# Designing a minibinder for a Mycoplasmatota DNA-deoxyinosine glycosylase

Target sequence: MLERIIHPFEPIYNKNSKILFVGSIASVKSRELGFPYASPQNRFWKILEIIFNEKINNHKTFLLKHNIALWDSIKSCDILGSSDNSIKNIKVNEIWKITSKSNIKVVFTNGRKAFDVYQKYIYPKTKIKAFYLPSTSPANASKKIEDLVEDYKIILDFL

Starting binder: DRQRRFARRARVALQTAGLDSPAVRRAVERMGRGRDTDEDFERIAEALRDPEKRELAEQSMAPHDPLDELKDRLMALAARARR

Folding the sequences together gives this model.
């Protein structure tokens, strides 16, 4: 049975943002806890702490301090079960509206689904090139945190 | 340093194009440390022969990105290895 999912989070950005992280859609745990990548098993925030050698006390303040924007690609979709492969009827967040109000020059997608959605539905409107980065979700068991940190360090070249 | 940053960009571009097998990842990592072999470069060059995947990687990068430089280095090494 298909379930309708609606993305609950506002984008985190300001006019000084230089890069944008784009995920696909907030997990159940993130929606329950009320902020992006909130599951303790998701490595996104720990990766950033390692890269910047800095503890994160408030995720929004941290992102904006470092000129990092954050949002997801999918505004709403229908999901059959819990698999990303079952995502249908995608409506995307209007990422071009925040990139037009900021200095964002590059996008980094968190996972392959986010990249595919970005390239198909969002890139034609933003014209901002995206790099794929491996998913920080614990479901991506093939990547250890050290591997993720080495790939995610690419963001330092753009800040 | 510059070599490590170039290798990271190449790795991310190859992953963007879906060319991120463990062998390719190791080859690029060895390149970033200056420890690559001729076989490492041949693996990367072979991965870039697929024009659709190469185009996708290039769409993800600026015109002066390391991907073009990596291709040039790999083709030169492959030419030397054939002799």
């Amino acid at each position: 049975m298909l379930e309708r999912i609606i993305h609950p989070f506002e984008p985190i950005y300001n006019k000084n943002s230089k890069i944008l992280f784009v995920g696909s859609i907030a997990s159940v745990k993130s929606r329950e806890l009320g902020f992006p990548y909130a599951s303790p098993q998701n490595r996104f925030w720990k990766i950033l702490e390692i890269i910047f050698n800095e503890k994160i006390n408030n995720h929004k303040t941290f992102l904006l301090k470092h000129n990092i924007a954050l949002w997801d690609s999918i505004k709403s979709c229908d999901i059959l079960g819990s698999s990303d492969n079952s995502i249908k009827n995608i409506k995307v967040n209007e990422i071009w509206k925040i990139t037009s109000k900021s200095n964002i020059k590059v996008v980094f997608t968190n996972g392959r689904k986010a990249f595919d959605v970005y390239q198909k539905y969002i890139y034609p409107k933003t014209k901002i090139k995206a790099f794929y980065l491996p998913s920080t979700s614990p479901a991506n068991a093939s990547k250890k945190i050290e591997d993720l940190v080495e790939d995610y360090k690419i963001i330092l070249d753009f800040l | 340093d510059r070599q490590r940053r170039f290798a990271r960009r190449a790795r991310v571009a190859l992953q963007t194009a879906g060319l991120d097998s463990p062998a390719v990842r190791r080859a690029v990592e060895r390149m970033g440390r200056g420890r690559d072999t001729d076989e490492d470069f041949e693996r990367i060059a072979e991965a870039l022969r697929d024009p659709e995947k190469r185009e996708l990687a290039e769409q993800s990068m600026a015109p002066h990105d390391p991907l073009d430089e990596l291709k040039d280095r790999l083709m030169a090494l492959a030419a030397r290895a054939r002799r």

All structures and binding changes described here are computational predictions, not laboratory measurements.

## The face of helix 1

The predicted effect of Q15->K with P63->A on binding, judged against the starting design, is a reduction. Binder Q15 originally packs on target Y132 and hydrogen-bonds to target D151 and, through its backbone, R112; binder P63 has no stable contact. The variant cannot be placed reliably, so its contacts offer no explanation, and the starting sequence remains the working design.

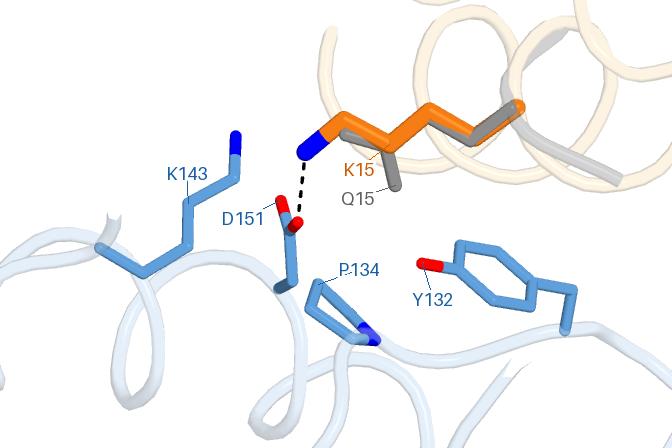
Q15->K near target Y132, P134, K143 and D151, with the old side chain gray, the new one orange and target residues blue. Here and below, any dashes link polar atoms that lie close in one sampled model; the text counts only contacts that most of the models share.

With R11->Y and T16->L, the modelled association deteriorates sharply, and no dependable pose emerges. Tyrosine cannot reproduce the salt bridge from binder R11 to target D151. Leucine lacks the hydroxyl of binder T16, which lies against target F115 and Y132 and hydrogen-bonds to the Y132 backbone. Either polar loss could be responsible.

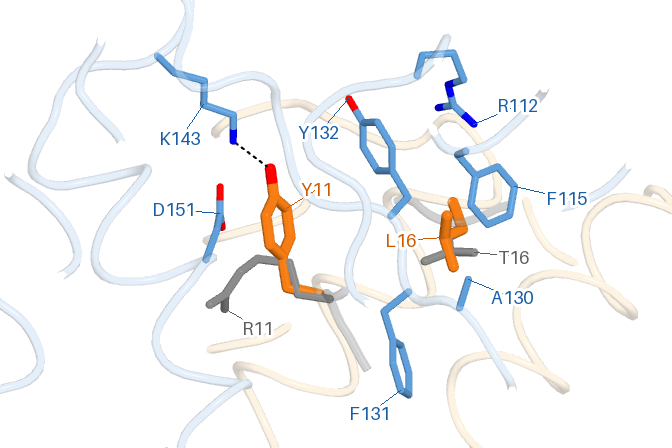
R11->Y and T16->L among target R112, F115, Y132 and D151.

In the presence of R5->K and V12->I, predicted binding appears unaffected. Binder position 5 only grazes target D157 with either side chain. Isoleucine keeps valine's packing on target F131, L133 and I154 and also reaches D151. This hydrophobic patch seems to accept an extra carbon without rewarding it, and neither edit is kept.

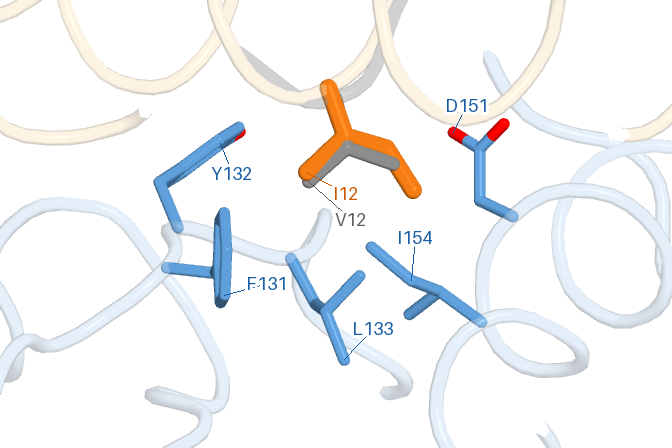
V12->I beside target F131, L133, D151 and I154.

## Helix 4 and the adjoining loop

Computed binding strength for the L56->M, E58->R variant seems level with the working design, which stays unchanged. Methionine gives up the packing of binder L56 on target F115, and binder R9 slips off target F158, suggesting that neither contact is essential. Binder position 58 engages the target with neither charge.

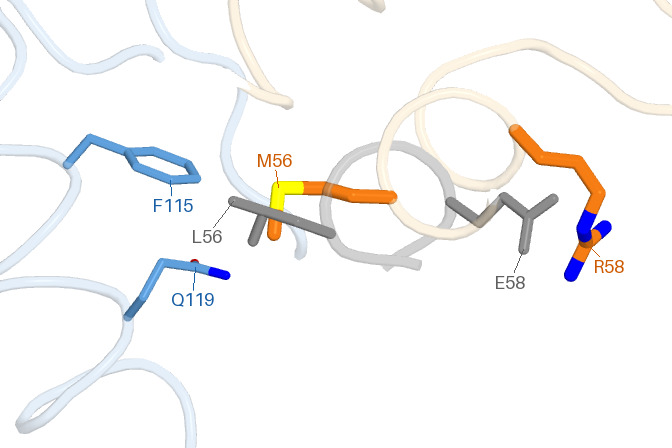
L56->M and E58->R, shown with target F115 and Q119.

With I44->L and H64->F in place, the predicted interaction is reinforced, and both are carried forward. Binder H64 has no lasting contact, whereas phenylalanine packs on target F131, I154 and F158, while binder R9 again leaves F158. A nonpolar ring suits this aromatic and aliphatic surface better than a polar imidazole. That is the likely source of the gain, since binder position 44 stays out of contact, but the edits are not tested separately.

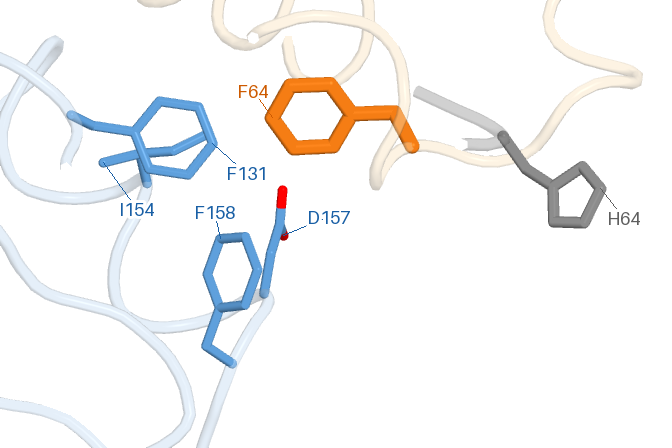
H64->F against target F131, I154 and F158, with the old binder laid onto the new pose.

## Helix 1 along target Y132 and I154

The effect of Q15->R with T16->S on modelled binding, judged against the working design, is a reduction. Arginine forms a salt bridge with target D151 and packs on Y132 and P134, but it loses glutamine's hydrogen bonds to R112 and Y132 and brings positive charge near target K143. Serine keeps the bond to the Y132 backbone and touches F131, yet lets go of R112 and F115. Binder L56 also leaves F115. Repulsion and thinner packing plausibly outweigh the new salt bridge.

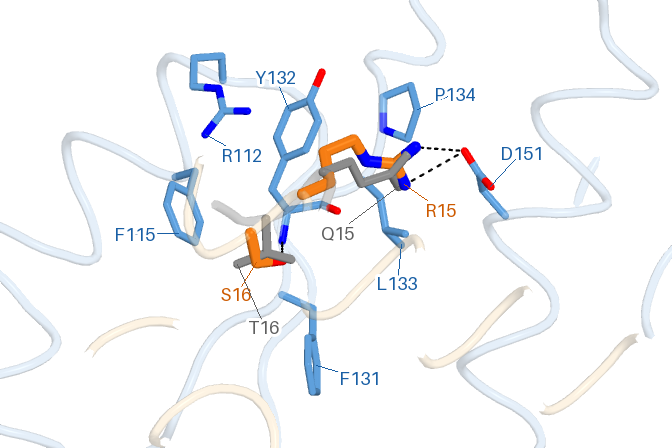
Q15->R and T16->S among target R112, F115, Y132, P134 and D151.

With V12->P and L56->M, the association is predicted to deteriorate severely, leaving no trustworthy pose. Since L56->M was tolerated earlier, proline is the stronger suspect. It lacks the amide hydrogen a helix needs and could distort helix 1 just where binder V12 meets target F131, L133 and I154.

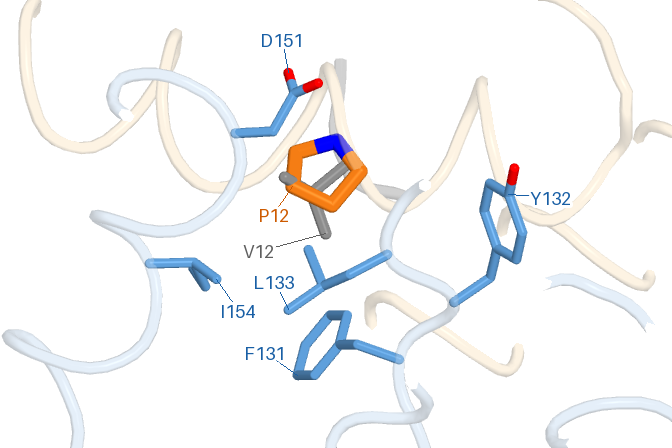
V12->P facing target F131, L133 and I154.

In the presence of R8->Y and D20->S, computed binding appears greatly diminished, and the binder's placement becomes uncertain. Binder R8 normally packs on target K153 and I154, despite sharing the lysine's charge, and holds E150 by a salt bridge and a hydrogen bond to its backbone. Binder D20 pairs with target K143. Both edits remove a complementary charge, and their costs cannot be separated.

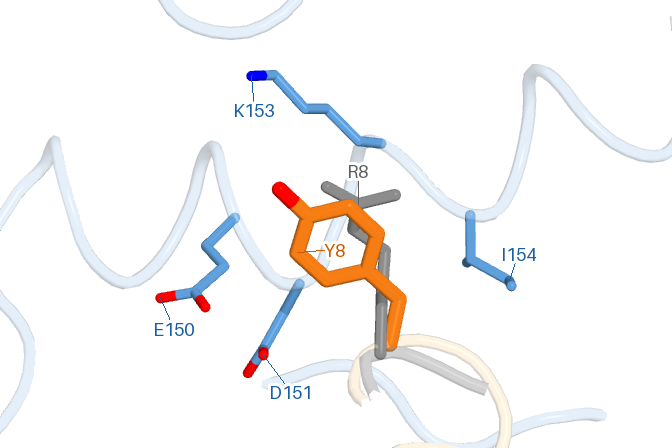
R8->Y beside target E150, K153 and I154.

Predicted binding strength for the Q15->M, F41->R variant seems higher than for the working design, and both edits are adopted. Methionine gives up hydrogen bonds to target Y132 and D151, keeps the backbone bond to R112, and packs along Y132, P134 and D151. A flexible, uncharged chain may gain arginine's reach without its repulsion from target K143. Binder position 41 makes no persistent contact before or after, though an indirect contribution remains possible.

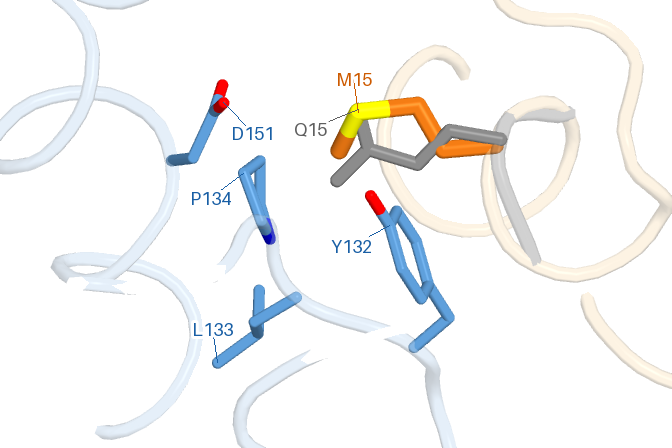
Q15->M alongside target Y132, P134 and D151.

## Around target F131 and D151

With S60->A and D72->E, the modelled interaction is undermined. Binder position 60 packs on target F131 as either serine or alanine, and position 72 stays clear of the target. Binder L56 loses target F115, but that loss was harmless before, so the contacts do not readily explain the decline.

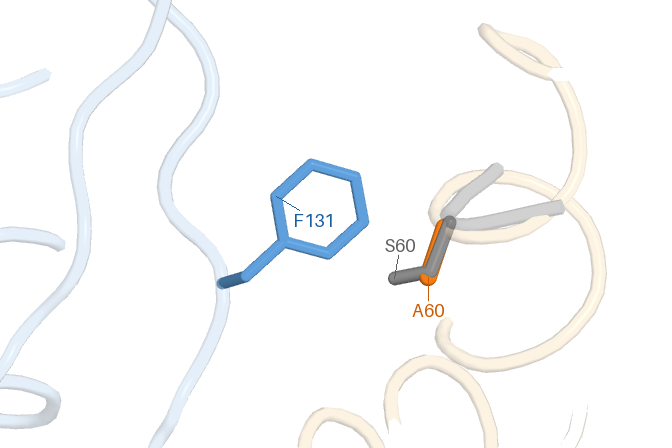
S60->A next to target F131.

The predicted effect of M15->R with F64->A on binding is a large reduction. Alanine abandons the packing of binder F64 on target F131, I154 and F158. Arginine again pairs with target D151 while approaching the positive K143, and binder R25 loses its own salt bridge to D151. New contacts from binder R5 to target D157 and from binder R9 to target F158 do not compensate. The drop exceeds that of the earlier R15 variant, consistent with an important role for the phenylalanine.

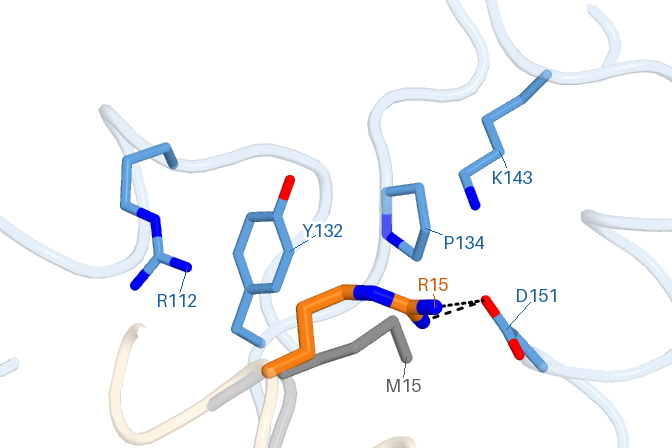
M15->R among target R112, Y132, P134, K143 and D151.

With R5->I and R25->V, the computed association seems to hold, and the working design is retained. Binder position 5 loses its packing on target D157. Position 25 sheds both a salt bridge to target D151 and an unfavorable approach to K143, changes that may cancel. Meanwhile binder D20 pairs with target R112, and binder P63 settles on target F131. Neither arginine looks indispensable.

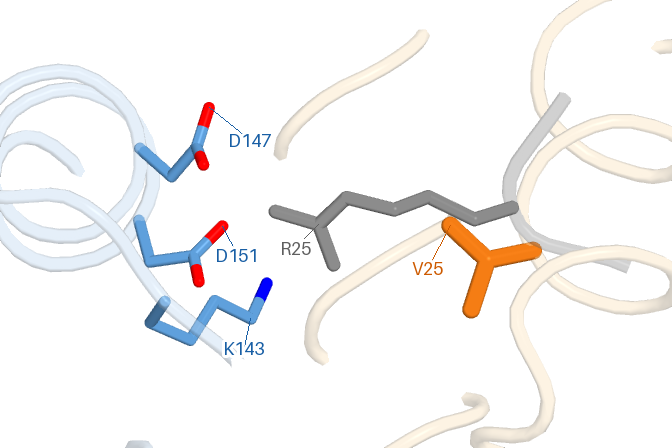
R25->V near target K143, D147 and D151.

## Where helices 1 and 4 meet the target

In the presence of R5->K and V12->W, predicted binding appears drastically diminished, with no credible binding arrangement. R5->K was tolerated before, which points toward tryptophan. Its double ring is probably too bulky for the space against target F131, L133 and I154, where valine and isoleucine both fit.

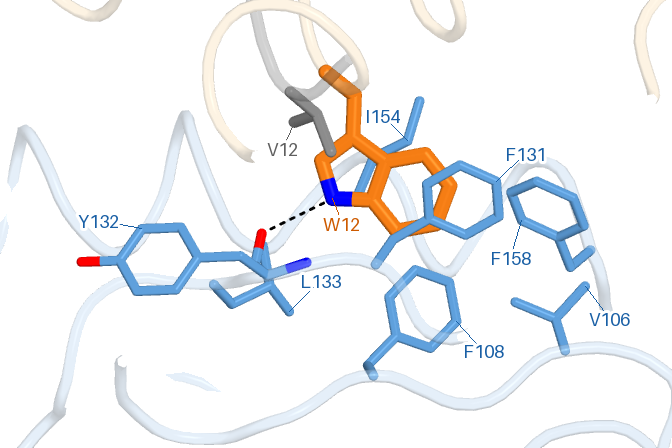
V12->W among target F131, L133, I154 and F158.

Modelled binding strength for the R11->H, L56->F variant seems lower than for the working design. The shorter, mostly neutral histidine only brushes target D151, where binder R11 forms a salt bridge. Phenylalanine packs on target F115 as leucine does. The lost charge pair is the likelier cause and fits the earlier result with R11->Y, though neither variant changes position 11 alone.

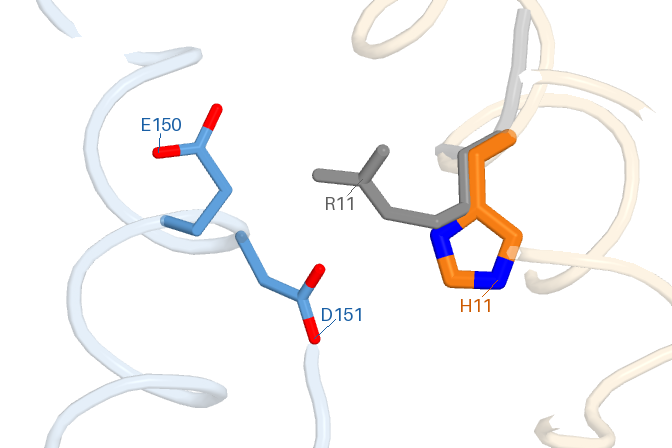
R11->H near target E150 and D151.

With P63->Q and K71->L, the predicted interaction is reinforced, and both edits join the working design. Binder P63 only skims target F131, whereas the longer glutamine packs on both F131 and K129. Replacing proline may also ease the end of helix 4, next to binder F64. Binder position 71 remains away from the target, and any share it has in the gain is unresolved.

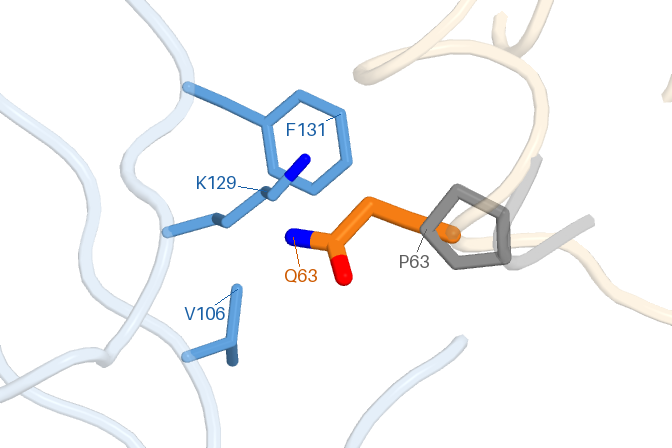
P63->Q beside target V106, K129 and F131.

## What the target favors

The best design carries Q15->M, F41->R, I44->L, P63->Q, H64->F and K71->L. It is predicted to bind far better than the starting design, with a confidently modelled interface.

Final binder: DRQRRFARRARVALMTAGLDSPAVRRAVERMGRGRDTDEDRERLAEALRDPEKRELAEQSMAQFDPLDELLDRLMALAARARR

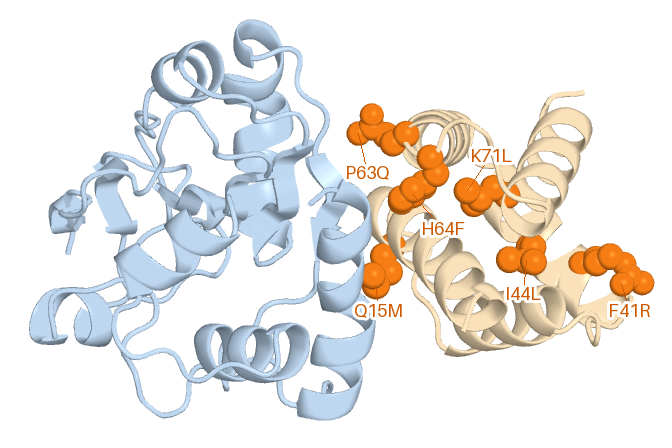
The whole final complex, with the target pale blue, the binder pale orange and side chains that differ from the start as orange spheres.

The predictions favor close coverage of the hydrophobic surface formed by target F131, L133, I154 and F158. That calls for a compact branched residue, valine or isoleucine, at binder position 12 and phenylalanine at 64, with S60 and Q63 bordering target F131. Along target Y132 and P134, they favor uncharged methionine at binder position 15, beside a threonine at 16 that both packs and hydrogen-bonds to the target backbone.

Target E150, D151 and D157 are matched by binder R8, R11 and R9, respectively, although R9 is never varied. Binder positions 5, 25 and 56 appear more forgiving. Because every variant pairs its edits, these individual preferences remain inferences.

The predictions argue against proline or tryptophan at binder position 12, a positive charge at 15 near target K143, shrinking F64, and replacing the arginines at 8 and 11 with aromatic side chains.